Client: A tyrosine sits among the arginines on one face of my target, Protein ninG. How does my helical minibinder meet it?

Target: MKRRRESEKEGRQRRRAKRESFKTKAQWDKEAQSAFNRYIRIRDEGKSCVSCGSPLIGKSNYLTGSAIDASHYRSRGAASHLKFNVFNVHSACTRCNRQLSGNAVEYRIHLIERIGLDRVERLEADNEPRRFDIPYLQRIKSIFTRRARALEKRRARHQEAA

Starting binder: MKNEKLTKEEKKLFAKGESALEDAFKSVLSLLEALKKLKKAGLVSPEDYEAFNSRLDNIFNDVDDAMLYFLDVEDEAKERAAAKNQ

Predicted structure:
């Protein structure tokens, strides 16, 4: 009885470890991007959509997922080296994030207001390639998970004080 | 173990940088909270609040960006240490 249960527990643990050893760079990249994007949405809470300027307050829908996305100024496809750059990524409504090139001018106008023309120009000029290996992606996931938690705690304390 | 291949000074640099950036992150959060309270109290105009908040947001993001830079420095140091051991 007890020996059988311990063997089954060890079996489940070995199967989990095997599945995690099968995680590809792409799977780790997805997890790192998910943690980073969650951080961006929390960081930008209370701000308007960077693309259209519409309020983002209270936008969540279980049928369509989050109504708020982490939107890249320079897209991941065109500028993968900037996908973890906190100045390149801002919250936008899901509709605007799905509308591709049509909102680029408005995005840039609002981006300049948020981070300044000099930093926007540096983002536009930055074509230095970067490669993200698995240990780096794991650290990205860890860092931005912690950052998101710290921001959530801060907001809880702020609401209590208010 | 990659940390075993870093020099003591390189390990100390990364540990010091990460610790300082964690402290800076906490300080920026505290400053953003104080700015919100100052605006609510009427001690900062709405225009000055937005200009100040924008500057602090950039400092906040620079702290995060600097952390990512230290990760790049660590990766370079690990590669240098690995090459030396061959």
């Amino acid at each position: 009885m007890k020996r059988r249960r311990e063997s089954e527990k060890e079996g489940r643990q070995r199967r989990r470890a095997k599945r995690e050893s099968f995680k590809t760079k792409a799977q780790w990249d997805k997890e790192a991007q998910s943690a980073f994007n969650r951080y961006i949405r929390i960081r930008d809470e209370g701000k308007s959509c960077v693309s259209c300027g519409s309020p983002l307050i209270g936008k969540s829908n279980y049928l369509t997922g989050s109504a708020i996305d982490a939107s890249h100024y320079r897209s991941r496809g065109a500028a993968s080296h900037l996908k973890f750059n906190v100045f390149n990524v801002h919250s936008a409504c899901t509709r605007c994030n799905r509308q591709l090139s049509g909102n680029a001018v408005e995005y840039r106008i609002h981006l300049i207001e948020r981070i300044g023309l000099d930093r926007v120009e540096r983002l536009e000029a930055d074509n230095e390639p970067r490669r993200f290996d698995i240990p780096y992606l794991q650290r990205i996931k860890s860092i931005f998970t912690r950052r998101a938690r710290a921001l959530e705690k801060r907001r809880a304390r702020h609401q209590e004080a208010a | 173990m990659k940390n075993e291949k870093l020099t003591k000074e390189e390990k100390k640099l990364f540990a010091k940088g990460e610790s300082a950036l964690e402290d800076a992150f906490k300080s920026v959060l505290s400053l953003l909270e104080a700015l919100k309270k100052l605006k609510k109290a009427g001690l900062v105009s709405p225009e000055d609040y937005e200009a100040f908040n924008s500057r602090l947001d950039n400092i906040f993001n620079d702290v995060d960006d600097a952390m990512l830079y230290f990760l790049d420095v660590e990766d370079e140091a690990k590669e240098r240490a690995a090459a030396k051991n061959q």

Consultant: The binder's second helix crosses that tyrosine, Y39, while its first lies along the target's R146 to H158 stretch. Every structure and binding effect here is a computed prediction, not a measurement. We compare each design with the template, the best so far.

Client: What do E33->Y and L71->V do?

Consultant: Together they are predicted to be neutral, so the template stays. On the first helix, Y33 still touches target R154 and H158 but loses glutamate's salt bridge and hydrogen bond. On the second, the shorter V71 keeps target Y136 and R139 but loses I143.

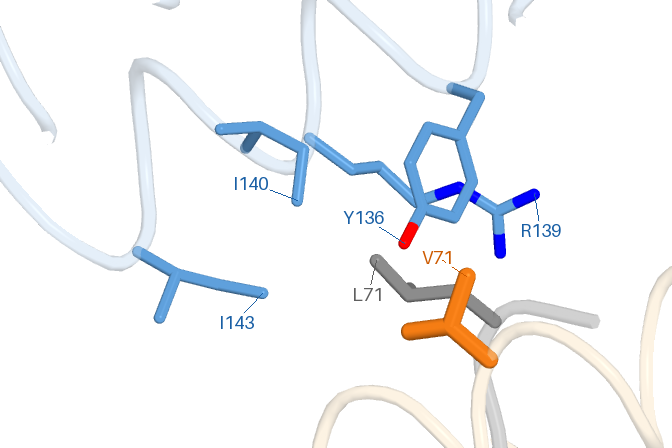
L71->V beside target Y136, R139, I140 and I143, with the old side chain gray, the new orange and the target blue. Each close-up shows one of several predicted models, with close polar atoms joined by dashes; some don't hold up in repeat predictions, and the text doesn't count them.

Client: And L29->Y, N58->M and D72->E?

Consultant: The calculation strongly disfavors them and finds no reliable binding arrangement. In the template, L29 rests against target A150, L151 and R154, N58 grazes the I115 area, and D72 pairs with R130. Tyrosine may be too bulky, but no single change can be blamed.

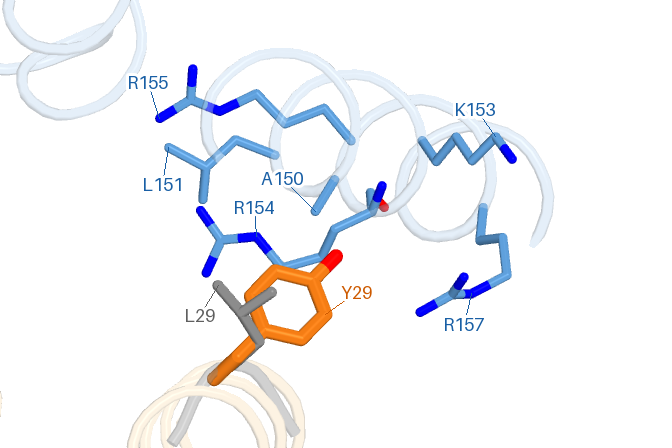
L29->Y overlaid on the earlier pose, near target A150, L151 and R154.

Client: What about D64->I alone?

Consultant: It is predicted to destabilize the complex greatly, leaving the binder's placement uncertain. On the second helix, D64 hydrogen-bonds to target Y39 and forms a salt bridge with R147, beside V86 and F144. Isoleucine can make neither polar interaction, which probably explains the loss.

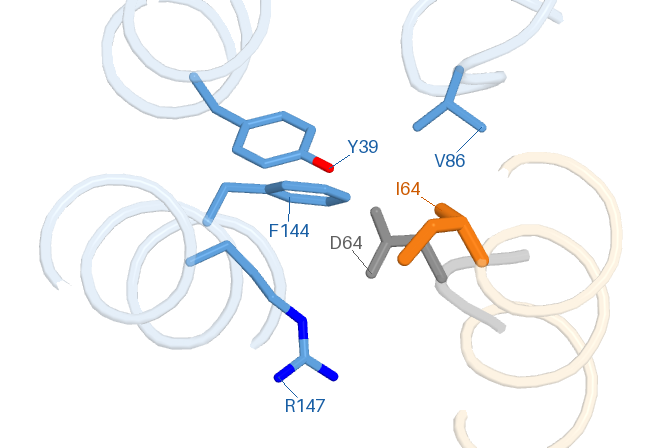
D64->I overlaid on the earlier pose, among target Y39, V86, F144 and R147.

Client: Suppose we combine E18->L, D62->Q and E74->D?

Consultant: That design is far inferior by the score, with no dependable pose. The original residues form salt bridges with target R146, R119 and R139, respectively. Removing two charges and shortening the third side chain may cost too much attraction to this basic surface.

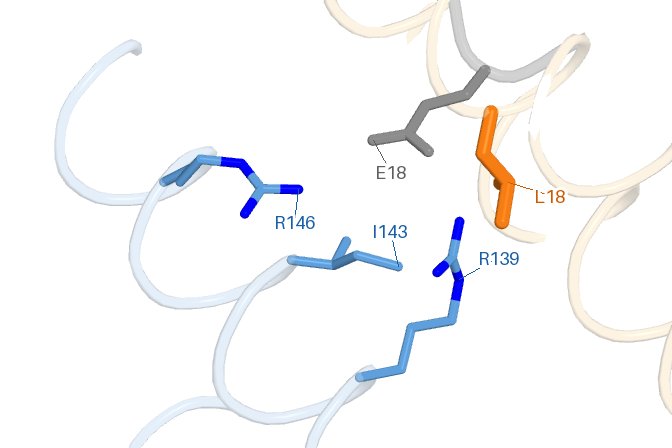
E18->L near target R139, I143 and R146.

Client: How does E33->R fare?

Consultant: It is predicted to be neutral, and the template stays. R33 holds no lasting target contact, so the glutamate's links to target R154 and H158 appear dispensable.

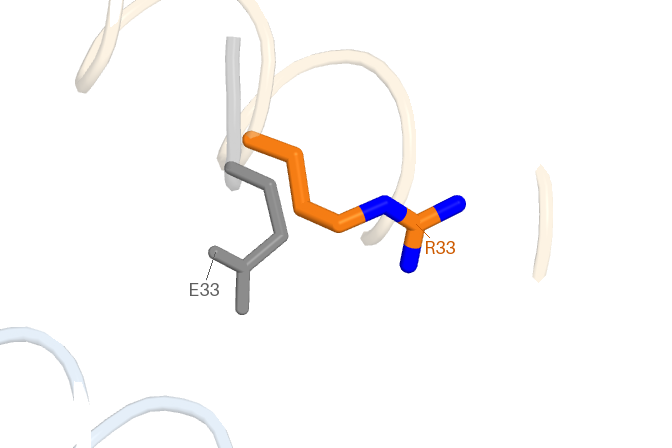
E33->R with the old binder overlaid on the new pose and no target residue near enough to draw.

Client: What about E22->D with N58->L?

Consultant: The pair is predicted to strengthen binding greatly and becomes the template. On the first helix, D22 keeps the salt bridges to target R146 and R147. L58 settles against target I115, which asparagine only brushed, and binder F25 gains contact with L151. Better hydrophobic packing is a plausible cause, though neither change is isolated.

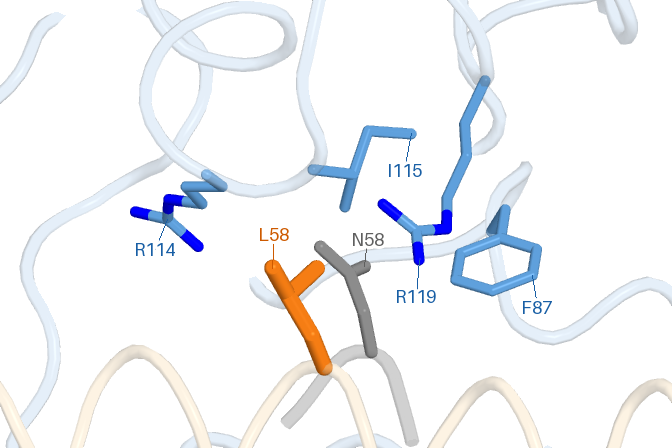
N58->L among target F87, R114, I115 and R119.

Client: And F60->Q?

Consultant: The calculation favors it, so we carry it forward. Binder F60 initially lay against target Y39 and R43, but has no persistent contact in the template it is compared with. Q60 only skims Y39. The contacts hardly explain the gain, though a polar residue may suit this spot better than an idle ring.

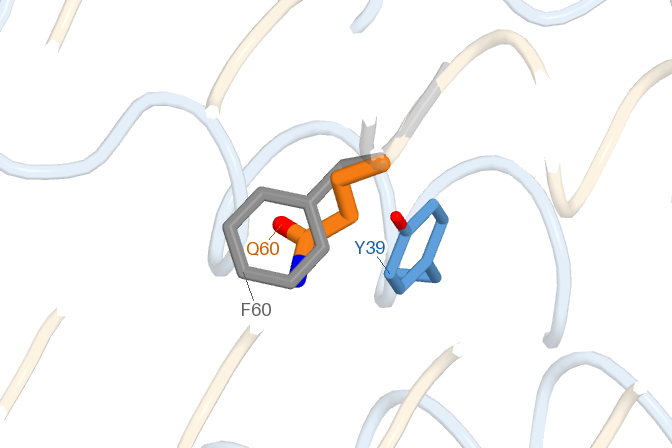
F60->Q beside target Y39.

Client: Does D57->E matter?

Consultant: It comes out about level by the score, so D57 stays. Both acids form a salt bridge with K47 in a target loop, suggesting that either length serves.

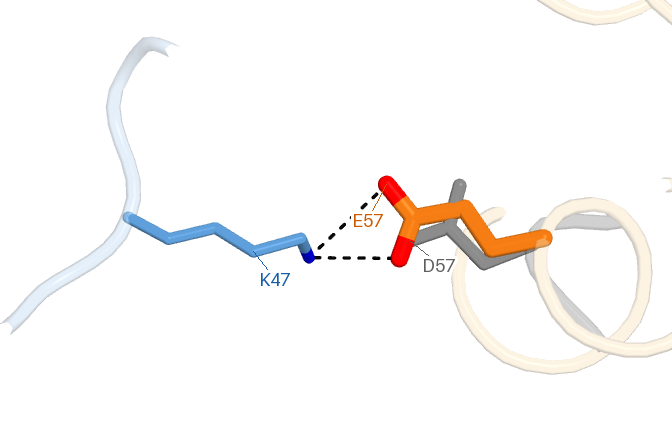
D57->E beside target K47.

Client: How about L58->F and D64->N?

Consultant: They are predicted to weaken binding sharply. F58 still meets target I115. N64 keeps Y39 and V86, but its link to target R147 drops from a salt bridge to a hydrogen bond. Together with the isoleucine result, this suggests position 64 needs its charge, although the bulkier F58 could contribute.

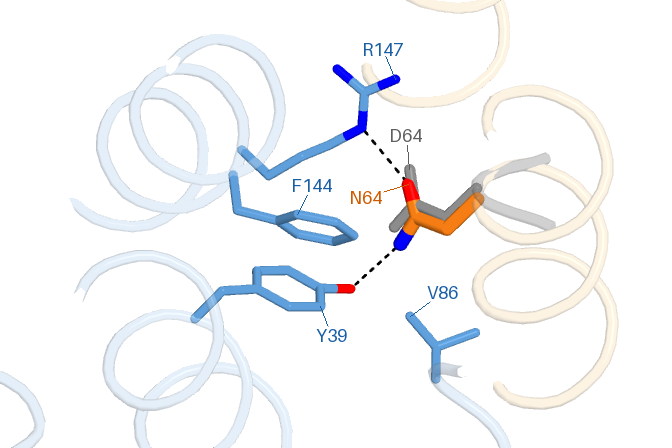
D64->N among target Y39, V86, F144 and R147.

Client: What happens with E74->I?

Consultant: It is predicted to be deleterious. E74, on the second helix, forms a salt bridge with target R139, whereas isoleucine makes only glancing contact. The lost charge pairing is the likely cost.

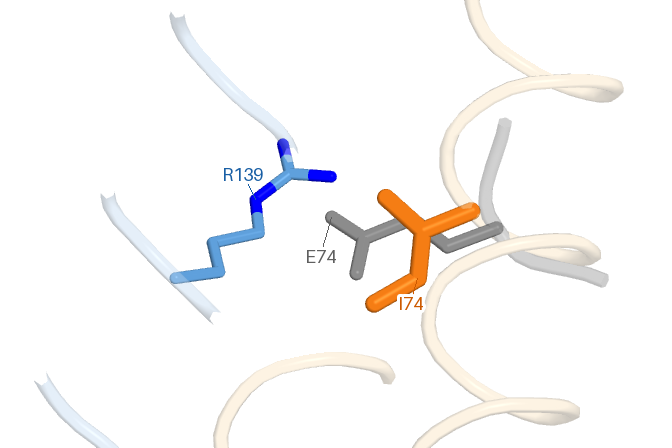
E74->I beside target R139.

Client: And F25->M?

Consultant: The calculation heavily disfavors it. From the first helix, F25 spans target Y39, R147 and L151, while methionine retains only R147. Binder Q60 gains a hydrogen bond to Y39, but that apparently cannot replace a broad, rigid ring bridging two target helices.

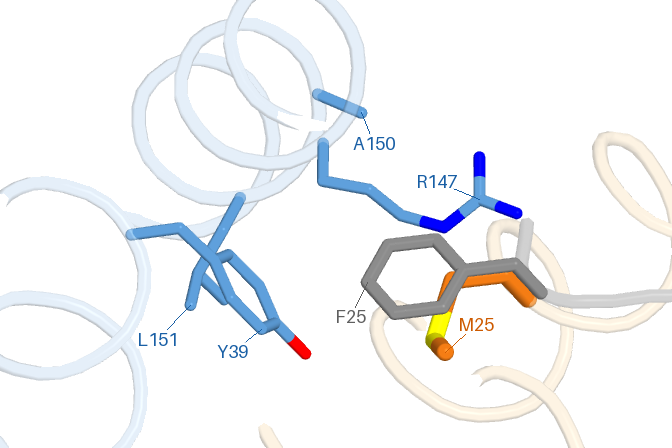
F25->M among target Y39, R147, A150 and L151.

Client: What does L29->I do?

Consultant: It is predicted to stabilize the complex and joins the template. I29 keeps leucine's contacts with target A150 and L151 and adds R154. Nearby, binder F25 reaches A150, K26 meets R154, and E33 pairs with R155. The different branching may seat the first helix more snugly.

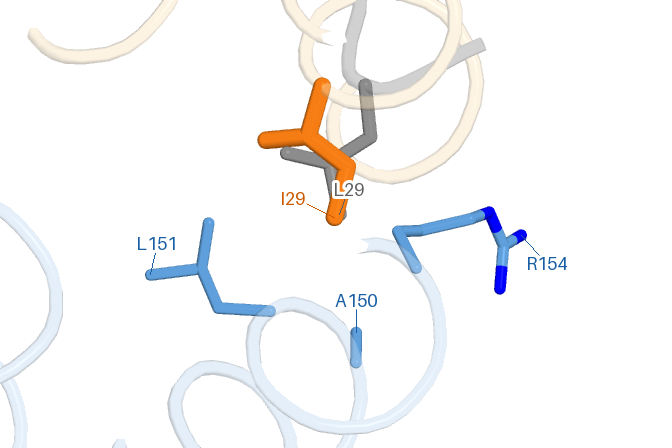
L29->I against target A150, L151 and R154.

Client: How does E18->S compare?

Consultant: The predicted effect is neutral, so E18 remains. Serine gives up the salt bridge to target R146 and makes no stable replacement. Losing that bridge alone therefore seems unlikely to explain the earlier design containing L18.

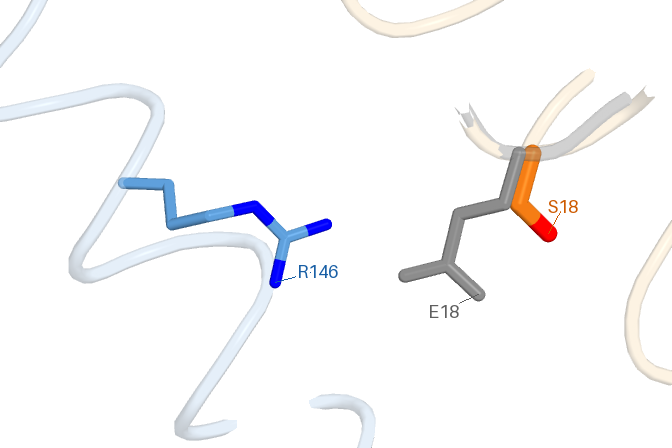
E18->S near target R146.

Client: What about K26->L, D65->Q and D75->L?

Consultant: This design is superior by the score and becomes the template. L26 gives up lysine's contact with target R154 and just brushes A150. Where D65 touched only target F87, Q65 lies along N85, V86 and F87 and hydrogen-bonds to the V86 backbone. L75 trades a salt bridge with target R139 for packing against P135 and Y136. Binder E18 picks up R139 and D62 meets F87, although L71 loses I143 and E79 nears the like-charged D133. The added packing may outweigh the losses, but the changes share the credit.

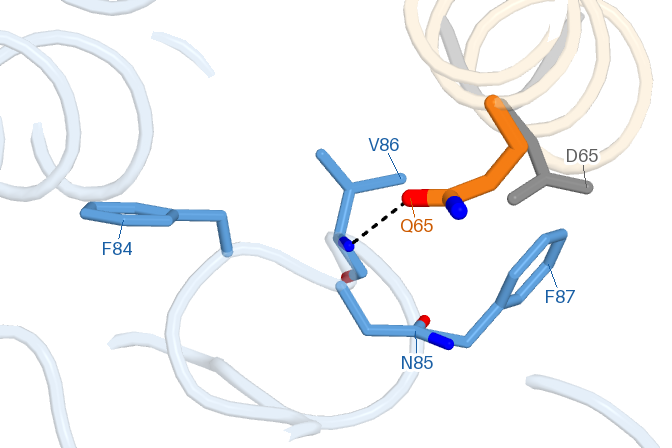
D65->Q beside target F84, N85, V86 and F87.

Client: And I29->V, Q60->K and Q65->H?

Consultant: They are predicted to weaken binding. The smaller V29 keeps target L151 but loses A150. K60 replaces a hydrogen bond to target Y39 with a positive charge near K47. H65 loses target N85 and the V86 backbone bond. Binder N61 also lets go of R43 and V86, and new contacts elsewhere apparently fail to compensate. Any of the changes could be responsible.

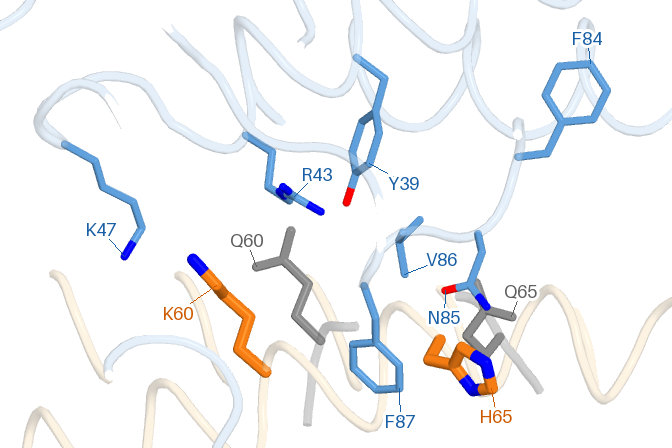
Q65->H and Q60->K near target Y39, R43, K47 and F84 through F87.

Client: What about Q65->R?

Consultant: The calculation is essentially indifferent, so Q65 stays. Arginine still covers target N85, V86 and F87, though the backbone hydrogen bond disappears, as does binder D62's contact with F87. Packing along this stretch may matter more than that bond.

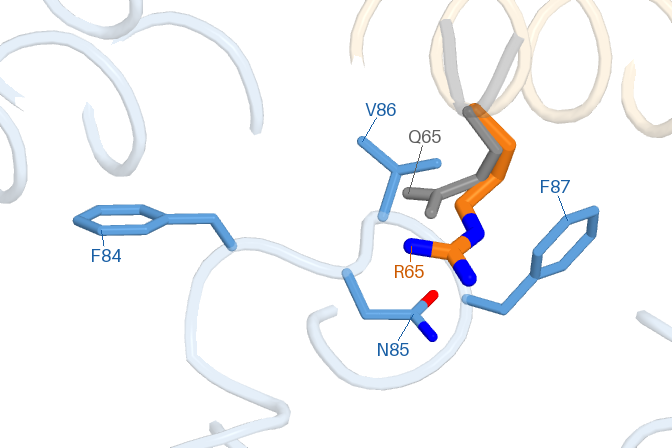
Q65->R beside target F84, N85, V86 and F87.

Client: Which design is best overall?

Consultant: The one carrying E22->D, K26->L, L29->I, N58->L, F60->Q, D65->Q and D75->L. It is far superior to the start by the score, and its interface is predicted with confidence.

Final binder: MKNEKLTKEEKKLFAKGESALDDAFLSVISLLEALKKLKKAGLVSPEDYEAFNSRLDLIQNDVDQAMLYFLDVELEAKERAAAKNQ

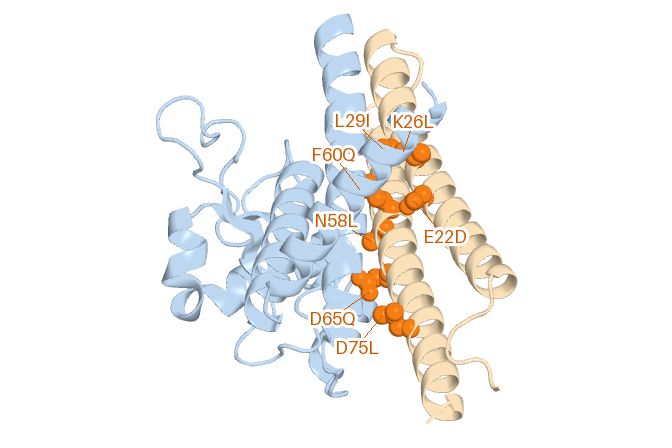
The final complex, with the target pale blue, the binder pale orange and side chains differing from the start as orange spheres.

Client: So what does this target want from a binder?

Consultant: The predictions favor well-placed acids around a hydrophobic center. The clearest cases are binder D64 against target Y39 and R147, the F25 ring across Y39, R147 and L151, I29 against A150 and L151, and E74 paired with R139. Polar Q60 is preferred to phenylalanine beside Y39.

With support only from combined changes, they also favor binder D22 at target R146 and R147, L58 on I115, L75 on P135 and Y136, and Q65 along N85 to F87, where arginine does about as well. Binder positions 18 and 33 tolerate some substitution, and 57 accepts either acid.

They argue against making 64 or 74 hydrophobic or replacing the ring at 25 with methionine and, less certainly, against asparagine at 64, tyrosine or valine at 29, and a positive charge at 60.